The binder covers a largely hydrophobic surface of its target, a DUF4166 domain-containing protein from Xanthomonadaceae. This surface runs from a leucine-rich helix across neighboring strands and loops, with arginines along its edge.

Target sequence: MTPTLFQRLLGAEFYHLSPQVKALHSQSGQFVWRGLSTIERGNGLLARLACSVARLPPSMREVPVSVAFTCDNARETWQRSFNGVPMYSRLALDAGRLHERLGLMSFRFRLYRIGADLHWVAEEAKFLGLIPLPAFWCEGMRCREFASDGRYCFMVEARLPWFGQLIHYQGWLMPDDGKPAD

The starting design is a 63-residue minibinder with three helices: DDDDDWDEEDAIEEFFDAFERIVDDDDGDDEEFYAVVEFLERYFGKNYPLFRRHLRRFLRRRR

In silico complex, binder last:
Amino acid sequence: MTPTLFQRLLGAEFYHLSPQVKALHSQSGQFVWRGLSTIERGNGLLARLACSVARLPPSMREVPVSVAFTCDNARETWQRSFNGVPMYSRLALDAGRLHERLGLMSFRFRLYRIGADLHWVAEEAKFLGLIPLPAFWCEGMRCREFASDGRYCFMVEARLPWFGQLIHYQGWLMPDDGKPAD
Amino acid sequence: DDDDDWDEEDAIEEFFDAFERIVDDDDGDDEEFYAVVEFLERYFGKNYPLFRRHLRRFLRRRR
Repeated sequence: MTPTLFQRLLGAEFYHLSPQVKALHSQSGQFVWRGLSTIERGNGLLARLACSVARLPPSMREVPVSVAFTCDNARETWQRSFNGVPMYSRLALDAGRLHERLGLMSFRFRLYRIGADLHWVAEEAKFLGLIPLPAFWCEGMRCREFASDGRYCFMVEARLPWFGQLIHYQGWLMPDDGKPAD
Repeated sequence: DDDDDWDEEDAIEEFFDAFERIVDDDDGDDEEFYAVVEFLERYFGKNYPLFRRHLRRFLRRRR
């Protein structure tokens, strides 16, 4: 049996996560989850530039979201769509950490469990694959996955010193009832 | 797979093309513009000469 990327990164901690969070991260191959999301972008020039660089969606309130996953034990591709606006990321294992590529940014995350929740904490962020952001800025880049009302939920926030909020988005997902497209 | 390797100069050009589009859409806020330029020079331009050259070219175009 081949563990998933998140099972490899979390080890025994994986099995203490909420059932809904485990369900999303226990699947391999191609699958789709759907739900609703709200996205709040920062308004300043740097916030808009940073969001363009990371190819993040604009502000939207309670819109349909879908995520098409392609997963094996080493890599995952997440093709998110917020009301038709794409957000694409590529995930891989990197020396015991989660590496994510998002637009012109790359990130290195430590994963850990608090209660039944999964947290991503950025340890490193690089612009253009070359230029590291200062380490203390990574403290404002947080992701939390949890269960609420029987559903998988997510919350992502990025804030930077002097420039404030870059983006905050949250929502919920459930497995798609339909079969994968042929 | 080209997704694993950024062409450095193409990525810097994409960055400044985006910067120009955003600034052109929000024309008129010089204080914020210069704060962002100062940030870019301090955190990127000093350590990355190719980025600095493109930043200076971008600034010359805007005069």

All structures and binding outcomes here come from computation, and none is measured. Each step makes one or more replacements in the working design, the best binder so far, and is compared with it.

Q: What does A18I do in the binder's first helix?

A: Ala18 only grazes target Leu49 and Ser52. Predicted affinity increases, and A18I enters the working design. Ile18 makes light contact with the same residues and also reaches target Val53 and Leu104. The larger hydrophobic side chain probably fills space that alanine leaves empty.

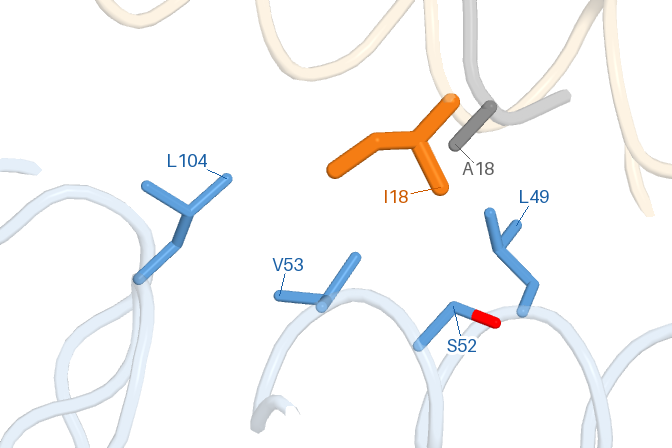
A18I beside target Leu49, Ser52, Val53 and Leu104, with the old side chain gray, the new one orange and target residues blue. Here and below, any dashes link polar atoms that lie close in one sampled model; the text counts only contacts that most of the models share.

Q: How does W6A fare in the binder's opening loop?

A: Trp6 rests on target Leu104 and Leu128. The replacement is predicted to be neutral, and the working design keeps tryptophan. Ala6 has no lasting contact with the target, which suggests that the large ring contributes little.

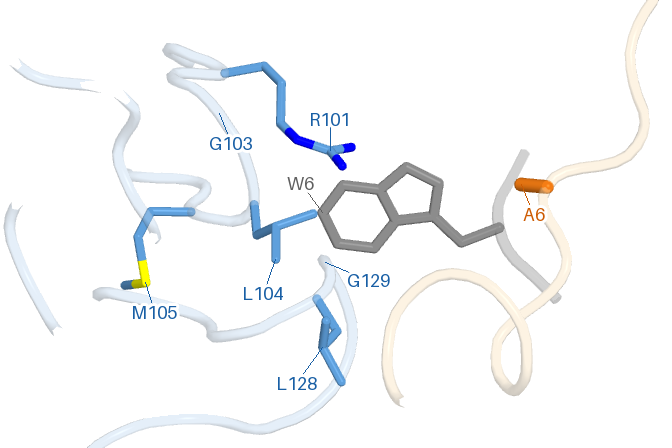
W6A near target Arg101, Leu104, Leu128 and Gly129.

Q: What follows from A11D+F15L+F19Y, all in the first helix?

A: Ala11 touches target Leu128, Phe15 lies against target Leu49, Val53 and Phe127, and Phe19 meets target Leu45 and Leu49. The set is computed to be strongly unfavorable and is dropped. No reliable complex emerges. Adding a charge and a hydroxyl to a hydrophobic face while shrinking its central residue could each do harm.

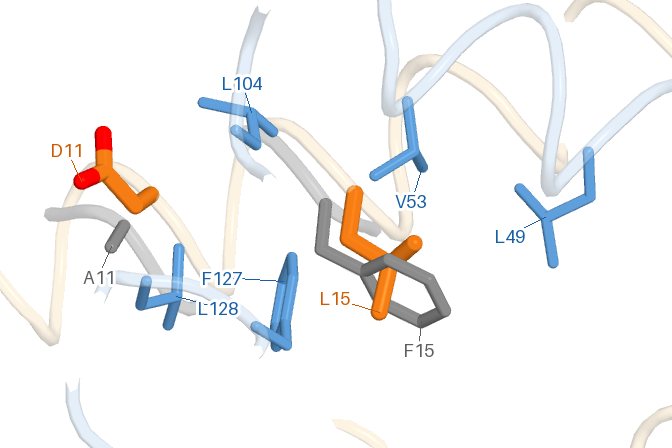
F15L and A11D with target Leu49, Val53, Leu104, Phe127 and Leu128.

Q: What is the effect of D4E+E14P+Y48N?

A: Asp4, in the opening loop, forms salt bridges with target Arg90 and Arg101. Glu14, in the first helix, pairs with target Arg55 and touches Leu104, while Tyr48, in a later loop, lies on target Ile131 and Pro132. Predicted affinity decreases, so the working design stands. The salt bridges from positions 4 and 14 vanish, and Asn48 only brushes Ile131. Lost charge pairing and a proline straining the helix are both plausible causes.

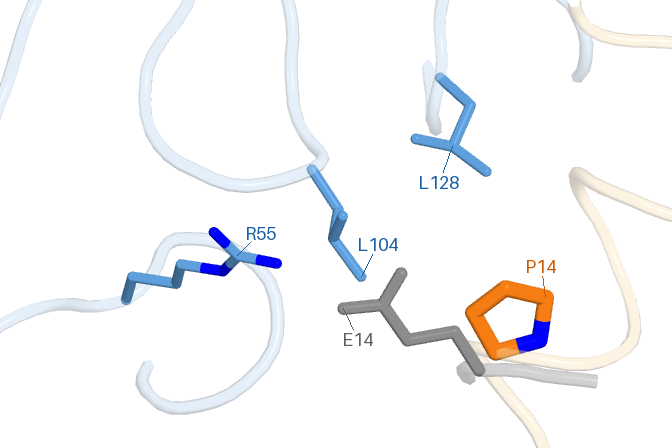
E14P near target Arg55, Leu104 and Leu128.

Q: How does I22V+Y48N compare?

A: Ile22, in the first helix, sits against target Arg48 and Leu49, and Tyr48 against target Ile131 and Pro132. The predicted effect is positive, and both replacements are kept. Val22 has the same partners as isoleucine and Asn48 has no steady one, so the contacts do not explain the gain. The result does suggest that Y48N was not the main problem in the previous step.

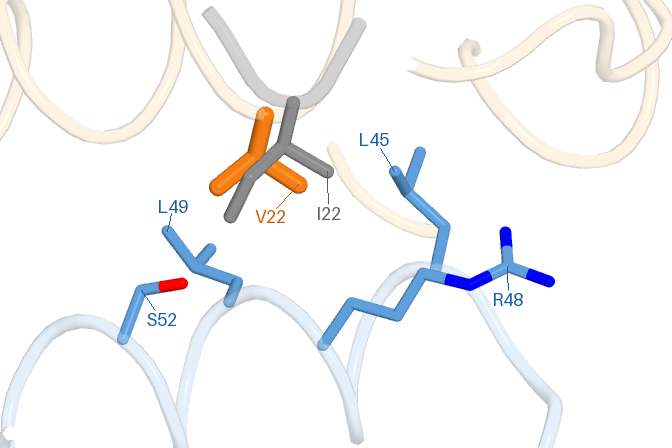
I22V with target Leu45, Arg48, Leu49 and Ser52.

Q: What happens with E8Q+F15V+E32F?

A: Glu8, in the first helix, skims target Leu130, and Phe15 contacts target Leu49, Val53 and Phe127. Glu32, in the second helix, lies by target Gly44 and hydrogen-bonds to the backbone of target Leu45. The combination is predicted to be highly deleterious and is set aside. Its binding position is uncertain. Valine probably underfills the space at 15, and phenylalanine at 32 cannot supply the hydrogen bond.

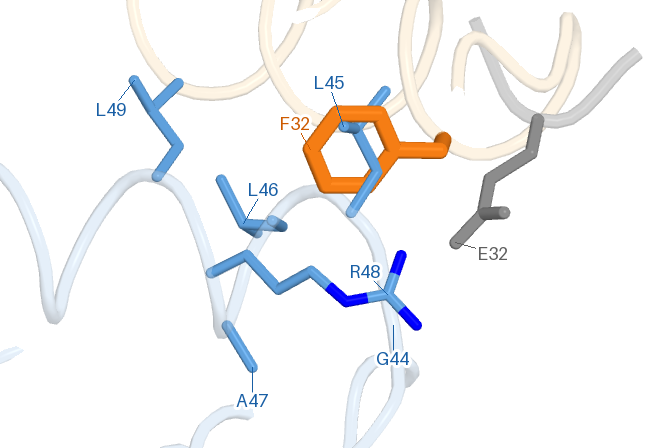
E32F near target Gly44, Leu45 and Leu46, with the variant laid onto the earlier design's pose.

Q: What comes of V23L+F39V?

A: Val23, in the first helix, touches target Leu45. Phe39, in the second, meets target Leu46, Phe136, Trp137 and Phe163. The pair is computed to be favorable and is carried forward. Leu23 stays on Leu45, Val39 retains Trp137 and Phe163, and binder Phe19 and Phe44 pick up target Leu45 and Trp137, respectively. Binder Asp26 trades its salt bridge with target Arg48 for a backbone hydrogen bond. Redistributing bulk may let the helices settle better, though neither replacement is tested alone.

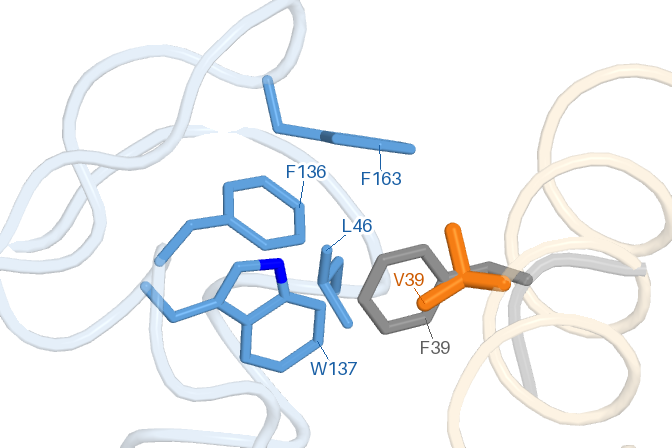
F39V with target Leu46, Phe136, Trp137 and Phe163.

Q: What does D3Y+E32L do?

A: Asp3, in the opening loop, pairs with target Arg90, and Glu32 hydrogen-bonds to the target's Leu45 backbone. Predicted affinity decreases sharply, and neither replacement is kept. The binder shifts, with Tyr3 on target Ala92 and Leu32 on target Gly44. Both polar links are gone, and the new hydrophobic contacts apparently do not compensate.

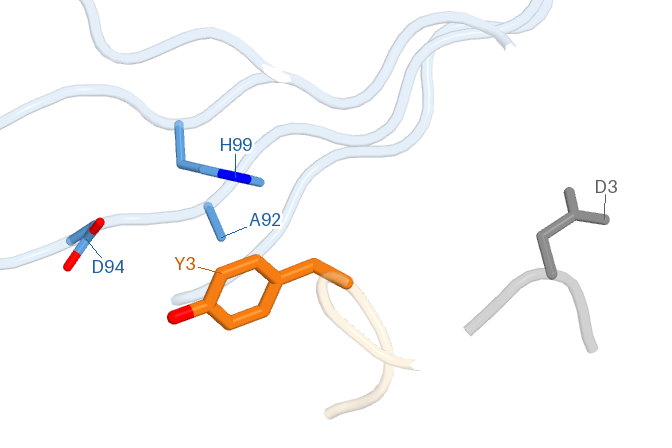
D3Y near target Ala92, Asp94 and His99, with the old binder laid onto the new pose.

Q: How does G28V behave in the loop between the first two helices?

A: Gly28 has only a glancing contact with target Arg48. The predicted effect is strongly negative, so glycine stays. Val28 reaches target Leu45, while binder Asp26 exchanges its backbone hydrogen bond to Arg48 for a salt bridge. These changes hardly account for so large a loss. The loop may need a backbone shape that glycine adopts easily and branched valine resists.

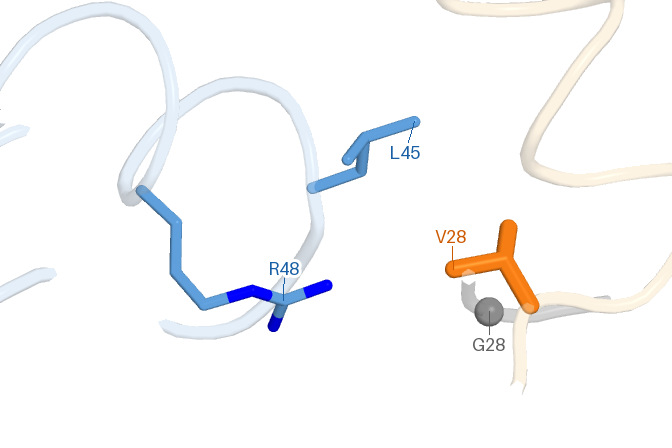
G28V near target Leu45 and Arg48.

Q: What about E8D+F19M?

A: Glu8 brushes target Leu130, and Phe19 spans target Leu45 and Leu49. This step is computed to be unfavorable and is not adopted. Asp8 lies against Leu130, while Met19 holds Leu49 but loses Leu45. Flexible methionine may cover the leucines less well than a ring, and a carboxylate may suit Leu130 poorly.

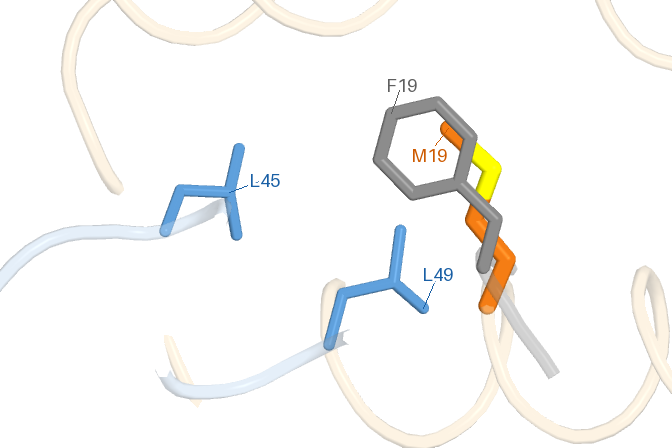
F19M with target Leu45 and Leu49.

Q: Where does V22Y+F44D lead?

A: Val22 touches target Arg48 and Leu49. Phe44, in the second helix, nestles among target Ile131, Leu133, Pro134 and Trp137. The pair is predicted to be severely deleterious and is discarded. The binder has no dependable placement. Aspartate would bury a charge in a hydrophobic patch, and tyrosine may crowd the target helix.

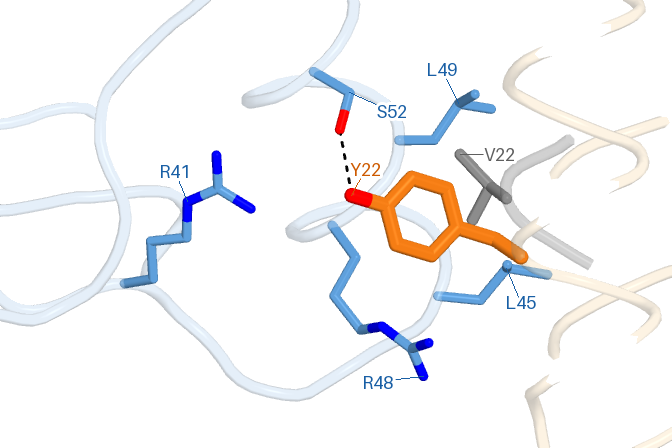
V22Y near target Leu45, Arg48, Leu49 and Ser52.

Q: What results from E8Q+F19G+D26N?

A: Glu8 grazes target Leu130, Phe19 covers target Leu45 and Leu49, and Asp26, in the loop after the first helix, contacts target Arg48 and hydrogen-bonds to it through its own backbone. Predicted affinity decreases greatly, leaving the working design unchanged. No trustworthy complex is obtained. Glycine at 19 is a likely contributor because it removes a ring and weakens the helix, though asparagine also removes a negative charge beside Arg48.

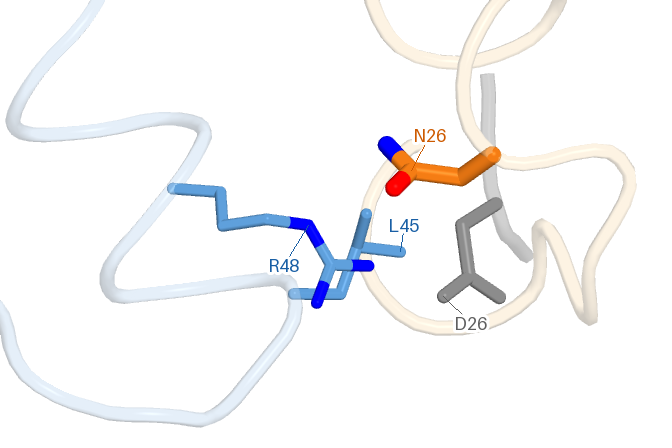
D26N with target Leu45 and Arg48.

Q: How does W6Y+F15P turn out?

A: Trp6 touches target Leu128, and Phe15 sits on target Leu49, Val53 and Phe127. The predicted effect is heavily negative, and the pair is dropped. The variant cannot be placed with confidence. Since position 6 tolerated alanine earlier, suspicion falls on Pro15, which removes the ring and probably disrupts the helix.

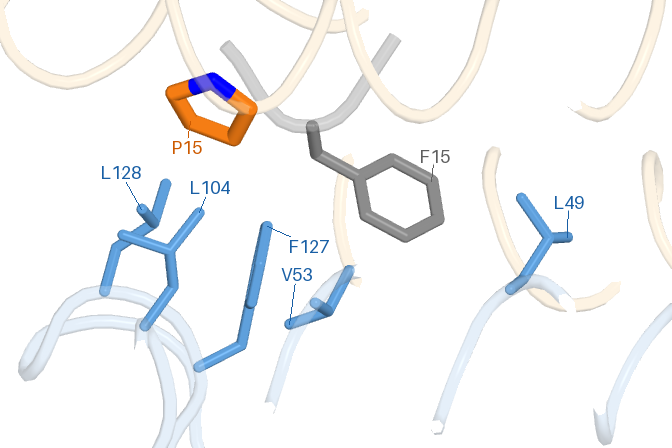
F15P with target Leu49, Val53, Leu104, Phe127 and Leu128.

Q: What does F15H+E32L+V36E bring?

A: Phe15 contacts target Leu49, Val53 and Phe127, Glu32 bonds to the target's Leu45 backbone, and Val36, in the second helix, meets target Leu45 and Leu46. The set is computed to be very unfavorable and is left behind. Its binding position is unresolved. It puts polar groups against hydrophobic residues at 15 and 36 and removes the hydrogen bond at 32, any of which could matter.

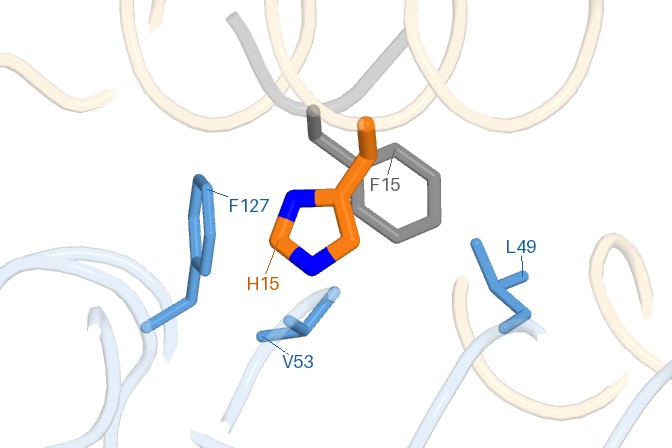
F15H near target Leu49, Val53 and Phe127, with the variant laid onto the earlier design's pose.

Q: What is the effect of E8A+D27G+N47Q?

A: Glu8 skims target Leu130, loop residue Asp27 skims target Leu45, and Asn47, in the second helix, has no steady partner. The step is predicted to be beneficial, and all three replacements join the working design. Ala8 rests on Leu130, Gly27 lightly touches target Leu45 and Arg48, and Gln47 lies on target Ile131 and hydrogen-bonds to the backbone of target Pro132. Glutamine's extra reach and the removal of charges beside leucines may both help.

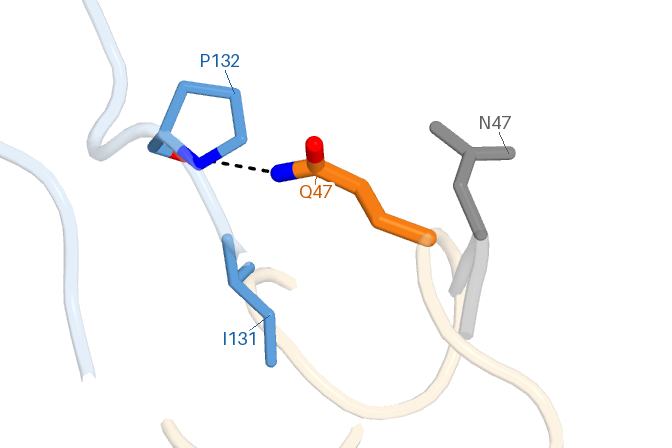
N47Q with target Ile131 and Pro132, with the old binder laid onto the new pose.

Q: How does D26H+E32D+F44Y fare?

A: Asp26 now has both a salt bridge and a backbone hydrogen bond with target Arg48. Glu32 bonds to the target's Leu45 backbone, and Phe44 contacts target Phe127, Ile131 and Leu133. Predicted affinity decreases steeply, and the set is rejected. The binder shifts: His26 hydrogen-bonds to Arg48 without a salt bridge, Asp32 keeps the Leu45 bond, and Tyr44 leaves Phe127 and Leu133 and bonds to the target's Pro132 backbone. The new hydrogen bonds seem a poor exchange for charge pairing and hydrophobic burial.

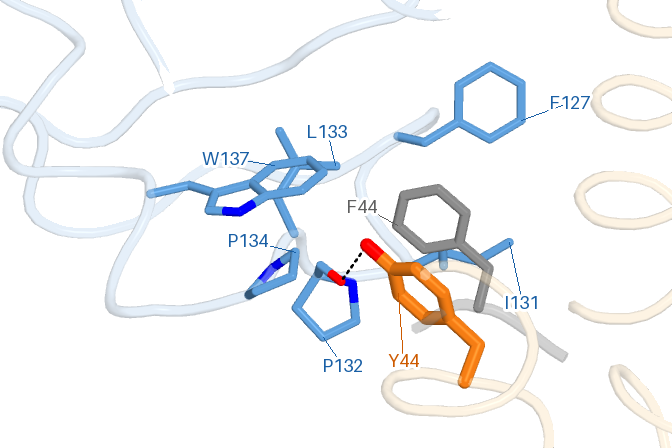
F44Y with target Phe127, Ile131, Pro132, Leu133, Pro134 and Trp137.

The best design overall carries E8A+A18I+I22V+V23L+D27G+F39V+N47Q+Y48N. It is predicted to bind far better than the start, with a confidently modelled interface.

Final sequence: DDDDDWDAEDAIEEFFDIFERVLDDDGGDDEEFYAVVEVLERYFGKQNPLFRRHLRRFLRRRR

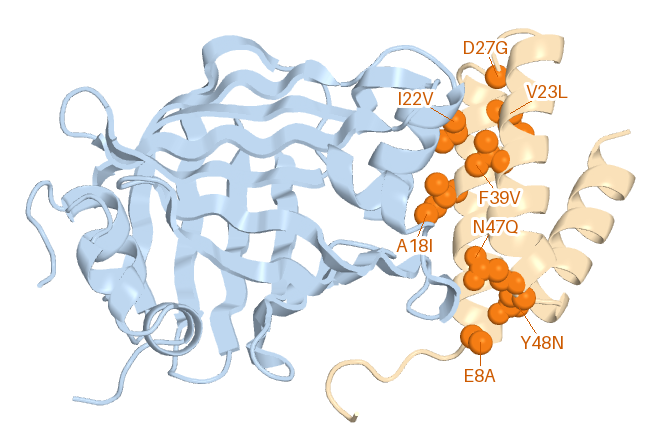
The final complex, with the target pale blue, the binder pale orange and side chains that differ from the start shown as orange spheres.

Q: What does this target want from a binder?

A: The predictions favor a continuous hydrophobic face. Binder Phe15 and Phe19, with Ile18, Val22 and Leu23, cover target Leu45, Leu49, Val53 and Phe127. Binder Val36, Val39 and Phe44 extend that cover to target Leu46, Ile131, Leu133, Trp137 and Phe163. More bulk helps at 18, whereas valine suffices at 22 and 39 and the ring at 6 appears dispensable.

Around this face, the predictions favor polar groups with specific partners: binder Glu14 and Asp26 by target Arg55 and Arg48, and binder Glu32 and Gln47 by the target backbone at Leu45 and Pro132. They argue against replacing the phenylalanines at 15, 19 and 44, putting charges into the hydrophobic face, placing proline in the first helix, using a hydrophobic residue at 32, or swapping Gly28 for valine. Apart from the findings at 6, 18 and 28, these preferences are inferred from replacements made in groups.